# Mutating a helical minibinder against a ClpX-type ZB domain-containing protein

The starting design was an 82-residue minibinder that laid its first and third helices against a largely loop-built surface of its target, a ClpX-type ZB domain-containing protein from Aurantimonadaceae.

Target sequence: MSDNPDWRVHLGRHWAEQFQGSPFSFAVGDGWADLLRTVFRRVDAVLDDDERGFFAWSDIKEKFGAVRMTHNGSDHVDAIVDWAEEASKRICDRCGREGRMHTDGGWCRVRCDVCVGL

Starting binder: MSERERAIELVFRLRRLLSTLALERDAMDPEIYEPLLEEARELLEEVKARETDGESIEDRMYRKSVANLEEMFEELWESFQQ

Co-folded model of the target and the binder:
Amino acid sequence: MSDNPDWRVHLGRHWAEQFQGSPFSFAVGDGWADLLRTVFRRVDAVLDDDERGFFAWSDIKEKFGAVRMTHNGSDHVDAIVDWAEEASKRICDRCGREGRMHTDGGWCRVRCDVCVGL
Amino acid sequence: MSERERAIELVFRLRRLLSTLALERDAMDPEIYEPLLEEARELLEEVKARETDGESIEDRMYRKSVANLEEMFEELWESFQQ
Repeated sequence: MSDNPDWRVHLGRHWAEQFQGSPFSFAVGDGWADLLRTVFRRVDAVLDDDERGFFAWSDIKEKFGAVRMTHNGSDHVDAIVDWAEEASKRICDRCGREGRMHTDGGWCRVRCDVCVGL
Repeated sequence: MSERERAIELVFRLRRLLSTLALERDAMDPEIYEPLLEEARELLEEVKARETDGESIEDRMYRKSVANLEEMFEELWESFQQ
């Protein structure tokens, strides 16, 4: 779990190869920082040498309460992304603790009882 | 540089341009972002023209990249129309 307020900068620099050096905005809440770190690590483990030089993320954002991650990679990366989307539905997007989907006010977000109830 | 390598370089250039536009949009005046959007449109057309029907991993990743970048461009374009 990163407590660094600039975790987006840190992850973008550490995993720069998966962005081919491009700047990137992670349009997700702070609570998903560790989730994204896990995704990048797992993707790095499945990329073949033939793919590594061209692989890139196109978009990483929250949509309808879950993470959405778009990429040019193989079915192996698709499986990791699918796992991450499902996992995000149980991770508070504010603090990273266990949470659940809330739709109050017409907006979807995943929050723990502390982040939504206070 | 081979034609494939050139096409991939254009994909990277387009991706970098679109990522910059998405990240810094609210800080840009129209006099700055409008020419950049036009450059992105031209790059998008060029990378689309270089698509092939090939079955290699690079060919498939290329087509997937182009599809993703086109969607990203369209979303950015629509956001600037509002």

Binder residues I8, V11, F12, M61 and Y62 gathered around target F54. Helix 1 also ran along the target's F19 to S25 stretch, while helix 3 made polar contacts around target H71 and N72. All structures and outcomes here were computed, not measured in an assay. Each step was built on, and compared with, the best design so far, called the reference.

## Step 1: M61->W

Binder M61, in helix 3, lay against target E51, F54 and F55. In the presence of M61->W, predicted binding appeared greatly diminished. No reliable pose emerged, perhaps because a rigid indole could not fit where flexible methionine had.

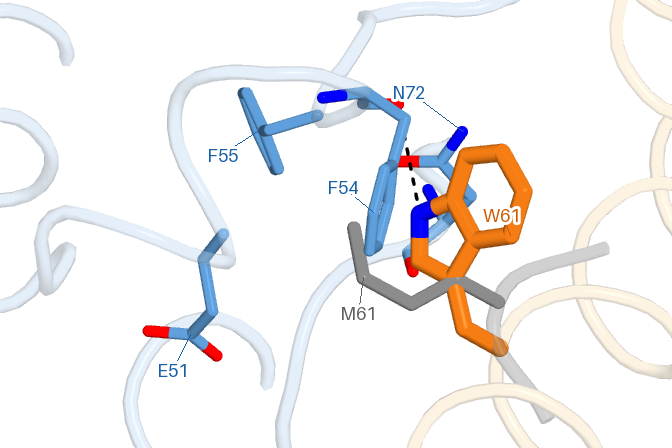
M61->W near target E51, F54, F55 and N72, with the old side chain gray, the new one orange and target residues blue. These views use one predicted model apiece and draw its polar contacts as dashes; the text follows the consensus of the predictions, so the two can differ.

## Step 2: K64->E

Binder K64, in helix 3, rested on target H71 and N72, hydrogen-bonded to the G73 backbone and formed a salt bridge with D78. The K64->E variant was predicted to bind far less avidly than the reference. It had no dependable pose, and a carboxylate facing D78 would plausibly turn attraction into repulsion.

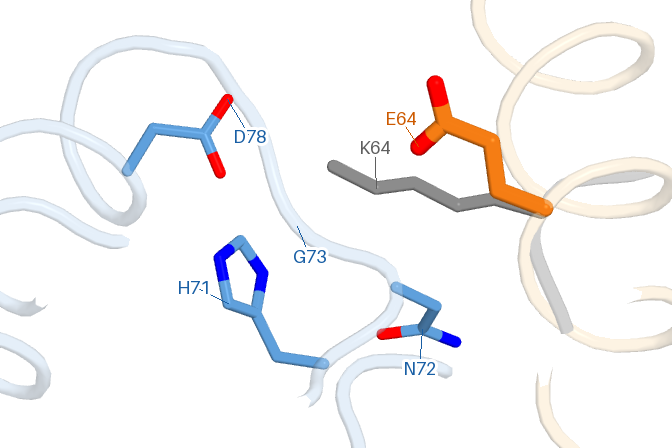
K64->E laid onto the earlier design's pose, with target H71, N72, G73 and D78.

## Step 3: Y62->M

Binder Y62 leaned on target F54 from helix 3. Introduced into the binder, Y62->M compromised the predicted affinity. Methionine made no lasting target contact, and binder N68 left target T70, although binder M61 gained target N72. The broad ring probably covered F54 better than a thin chain could.

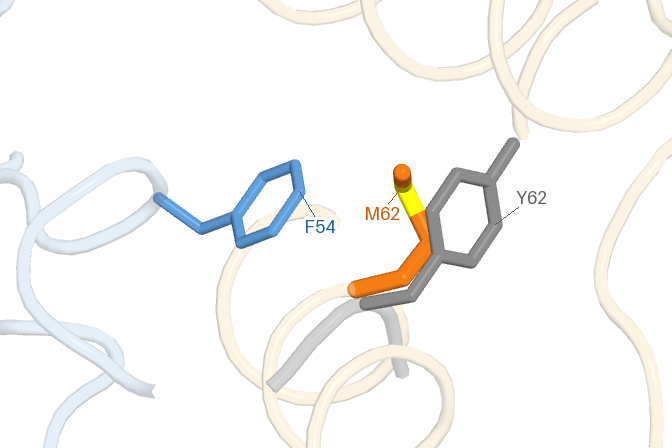
Y62->M beside target F54.

## Step 4: E75->D

Binder E75, late in helix 3, paired with target K61 but also lay near the like-charged D59. With E75->D, the binder was expected to bind about as tightly, and the reference stood. Aspartate kept both the attraction and the repulsion, suggesting that side-chain length mattered little here.

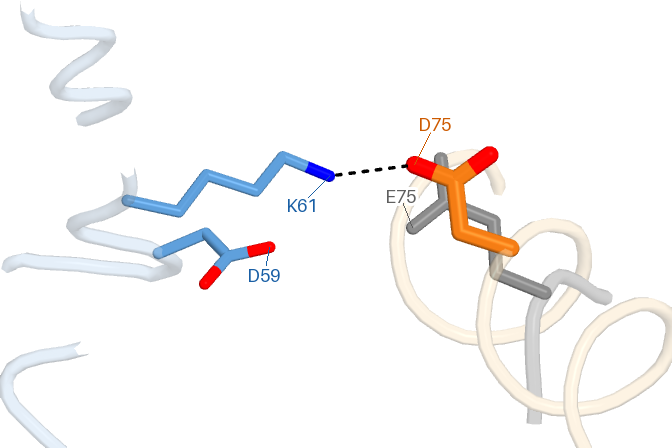
E75->D with target D59 and K61.

## Step 5: F12->R, R15->V and K64->Q

In helix 1, binder F12 touched target Q20 and F54. Binder R15 hydrogen-bonded to target S22 and the F19 and W57 backbones, and lay against F24 and A56. K64 held the target's H71 to D78 site. Under these three mutations, the modelled interface became weaker.

R12 hydrogen-bonded to the target's Q20 backbone but left F54, as did binder V11 and Y62. V15 kept only target F24, and Q64 only N72. Despite some gains elsewhere, the lost polar bonds and the disturbance around F54 could both have contributed.

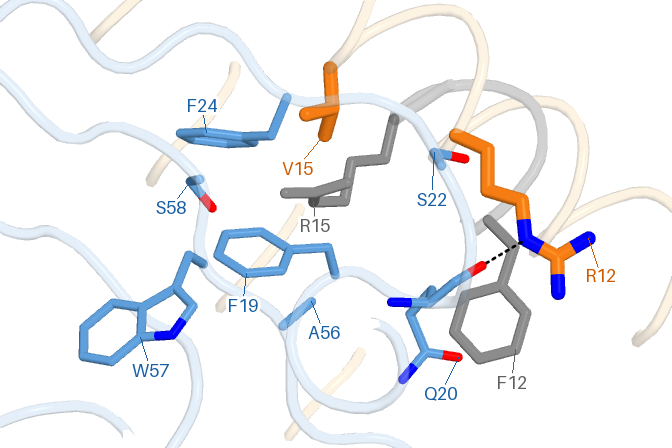
R15->V and F12->R with target F19, Q20, S22, F24, A56 and W57.

## Step 6: K64->L

Leucine replaced the binder lysine that reached target G73 and D78. The K64->L variant was predicted to bind much worse, and its placement was uncertain. Leucine cannot form a side-chain hydrogen bond or salt bridge, so hydrophobic bulk was apparently no substitute.

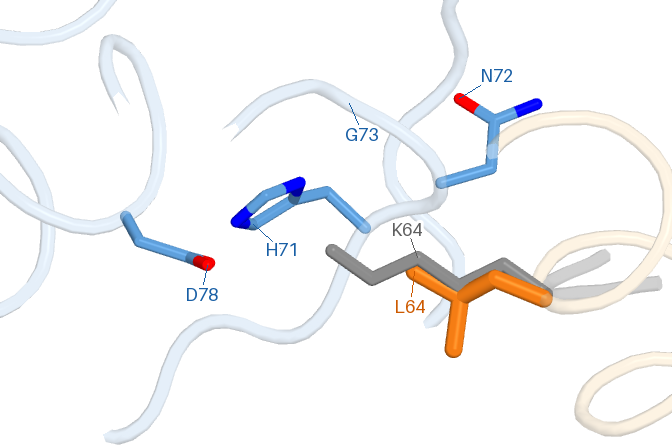
K64->L with target H71, N72, G73 and D78.

## Step 7: R15->E

Binder R15 bridged the target's F19 and W57 backbones. In the presence of R15->E, computed binding appeared sharply diminished. No trustworthy pose was found. Arginine donates hydrogen bonds to backbone carbonyls, which a carboxylate would probably repel.

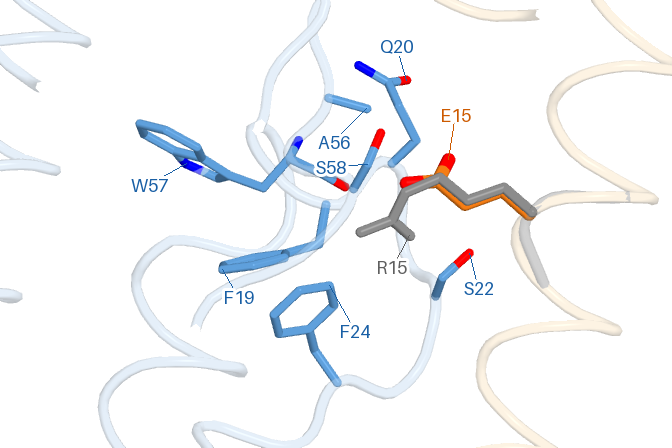
R15->E laid onto the earlier design's pose, with target F19, S22, F24, A56 and W57.

## Step 8: R15->E, R16->H and N68->L

Beside the bridging R15, binder R16 only grazed target Q20, S22 and P23. Binder N68, in helix 3, touched target T70 and hydrogen-bonded to the H71 backbone. This variant was predicted to bind far less avidly than the reference. It had no convincing pose, but R15->E alone had done the same, so little could be learned about the other two mutations.

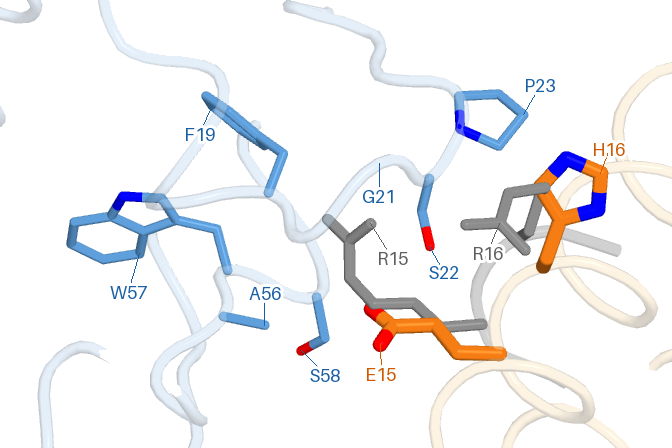
R15->E and R16->H with target F19, G21, S22, P23 and W57.

## Step 9: K64->A

Alanine cut back the binder lysine that spanned target H71, N72, G73 and D78. K64->A severely compromised the predicted affinity. Only the N72 contact survived. Since this small residue fared poorly too, the earlier losses here probably reflected the missing lysine and not merely clashes from its replacements.

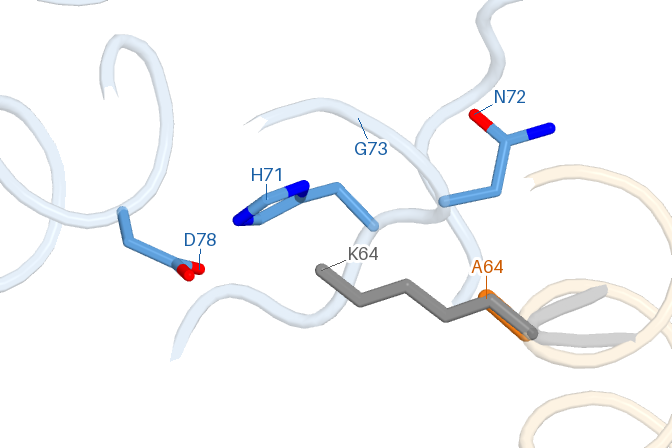
K64->A with target H71, N72, G73 and D78.

## Step 10: V11->L, F12->L and R15->A

Binder V11 and F12 both touched target F54, F12 also met Q20, and R15 bonded to the target's F19 and W57 backbones. With these mutations, the binder was expected to bind less tightly. L11 and A15 made no persistent contact, and L12 kept only Q20. Helix 1 seemed to have loosened its hold, though no single mutation could be blamed.

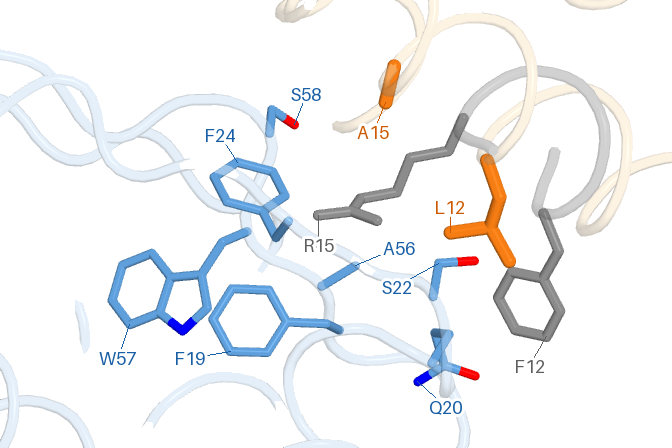
R15->A and F12->L with target F19, Q20, S22, F24, A56 and W57.

## Step 11: R15->N

A short, neutral amide replaced binder R15, which had contacted target F19, S22, F24, A56 and W57. Under R15->N, the modelled interface became stronger, and this variant became the reference.

N15 kept only the hydrogen bond to the W57 backbone, so the contacts did not explain the gain. The position evidently needed no positive charge, and an amide can still donate a hydrogen bond where glutamate cannot.

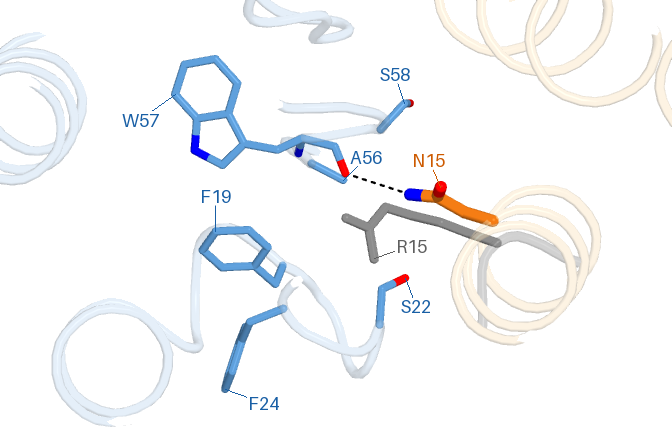
R15->N with target F19, S22, F24, A56 and W57.

## Step 12: R16->Q, L23->V and E71->V

In the new reference, binder R16 rested on target G21 and S22, L23 brushed target P23 and S25, and E71 formed a salt bridge with target R68. The triple variant was predicted to bind worse.

All three replacements merely skimmed the target. Binder V11 and F12 left F54, and N15 traded the target's W57 backbone for that of S58. This shift of helix 1, or the lost salt bridge, may have been responsible.

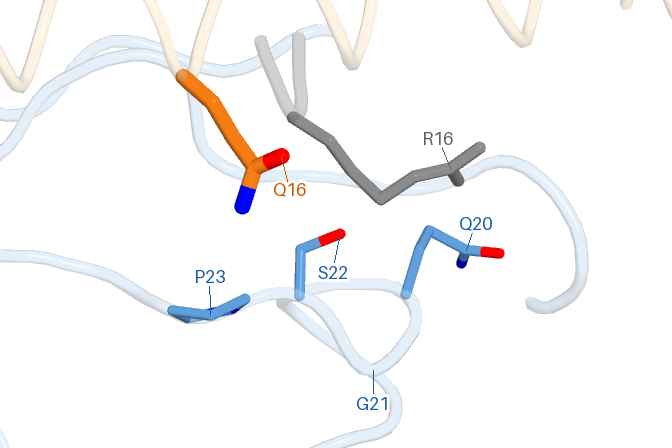
R16->Q with target Q20, G21, S22 and P23.

## Step 13: N15->Y

Binder N15 hydrogen-bonded to the target's W57 backbone. In the presence of N15->Y, predicted binding appeared diminished. The ring lay against target S58 without that bond, and binder R16 lost target G21. New contacts from binder L23 to target P23 and F24 apparently did not compensate.

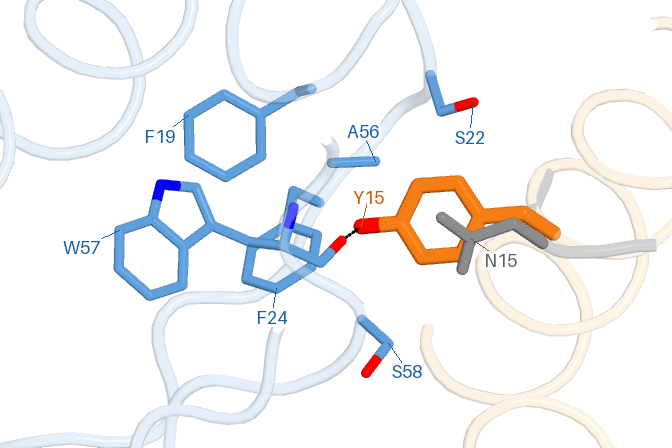
N15->Y with target F19, S22, F24, A56, W57 and S58.

## Step 14: N15->S, E58->D and K64->M

Binder N15 held the target's W57 backbone, E58 in helix 3 just reached target F54, and K64 engaged G73 and D78. This variant was predicted to bind far less avidly than the reference. Its pose was unresolved. Given the earlier steps, losing the lysine was the likeliest cause, though it was not isolated here.

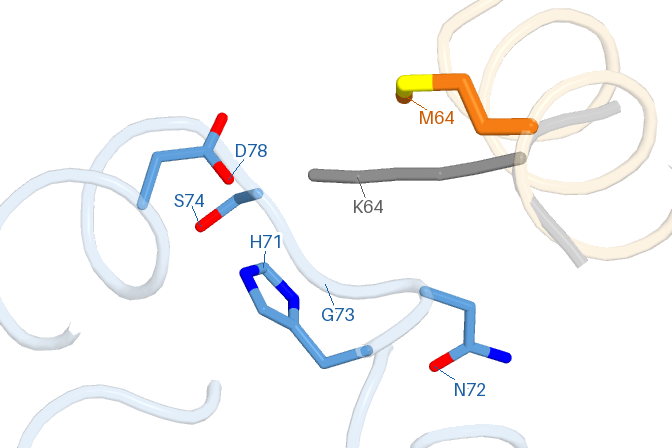
K64->M laid onto the earlier design's pose, with target H71, N72, G73 and D78.

## Step 15: L23->V

Binder L23, in helix 1, made only glancing contact with target P23 and S25. On its own, L23->V lowered the predicted affinity. The shorter valine brushed only S25, a change too small to explain the result well.

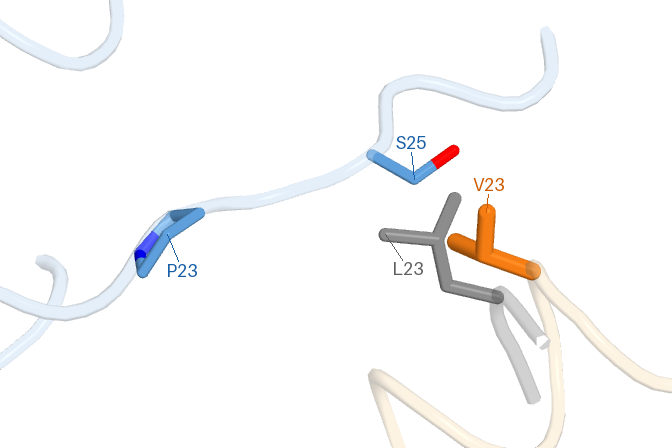
L23->V with target P23 and S25.

## Step 16: N15->Y, L23->V and E58->L

Binder N15 bonded to the target's W57 backbone, L23 skimmed target P23 and S25, and E58 lay at the edge of target F54. With these mutations together, the binder was expected to bind more tightly, and the variant became the reference.

This time Y15 nestled among target F19, Q20, S22, A56 and W57 while keeping the W57 backbone bond. V23 settled on P23 and F24, and L58 on F54. Binder I57 gained target E51, and binder N68 and M72 gained target S58, while binder R16 and S19 lost contacts.

N15->Y and L23->V had each lost ground alone. Leucine should suit the F54 ring better than a carboxylate and may have helped reseat the binder, but E58->L was never tested singly, so the credit belonged to the combination.

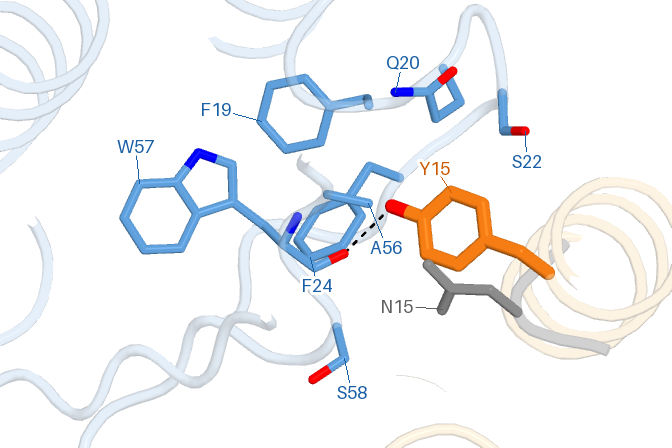
N15->Y with target F19, Q20, S22, A56 and W57.

## Step 17: P35->E

Binder P35, in helix 2, had no consistent contact with the target. Under P35->E, the modelled interface became neither stronger nor weaker, and the reference stood. Binder E75 gained a salt bridge with target K61, but E35 itself stayed clear of the interface, which probably explained the indifference.

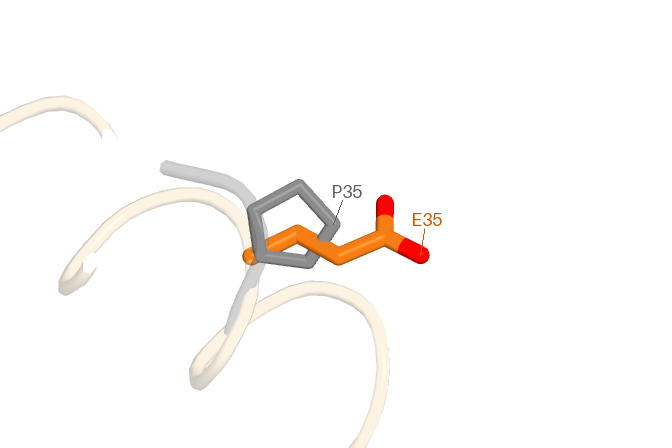
P35->E, with no target residue close enough to be drawn.

## The final design

The best design came from step 16 and differed from the start by R15->Y, L23->V and E58->L. It was predicted to bind far better than the starting design, with a confidently modelled interface.

Final binder: MSERERAIELVFRLYRLLSTLAVERDAMDPEIYEPLLEEARELLEEVKARETDGESILDRMYRKSVANLEEMFEELWESFQQ

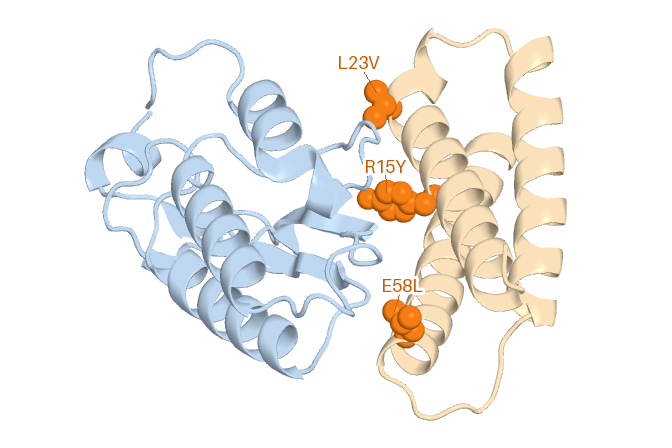
The final complex, with the target pale blue, the binder pale orange and the side chains that differ from the start as orange spheres.

## What this target wants from a binder

The predictions favored a hydrophobic collar around target F54, made from binder I8, V11, F12, L58, M61 and Y62. They preferred flexible methionine to tryptophan at 61, and an aromatic ring to methionine at 62.

At binder position 15, they favored a side chain that hydrogen-bonded to the target's W57 backbone. Asparagine did so, as did tyrosine when accompanied by V23 and L58. Glutamate there was strongly disfavored.

Binder position 64 called for lysine, since every variant lacking it fared worse. In the final model it kept target N72 and the G73 backbone, though the D78 salt bridge was no longer evident. Binder S65 and N68 added hydrogen bonds to target N72 and the H71 backbone, while positions 35 and 75 tolerated the changes tried.

Above all, the predictions argued against removing that lysine, placing an acid at 15, or crowding or uncovering target F54.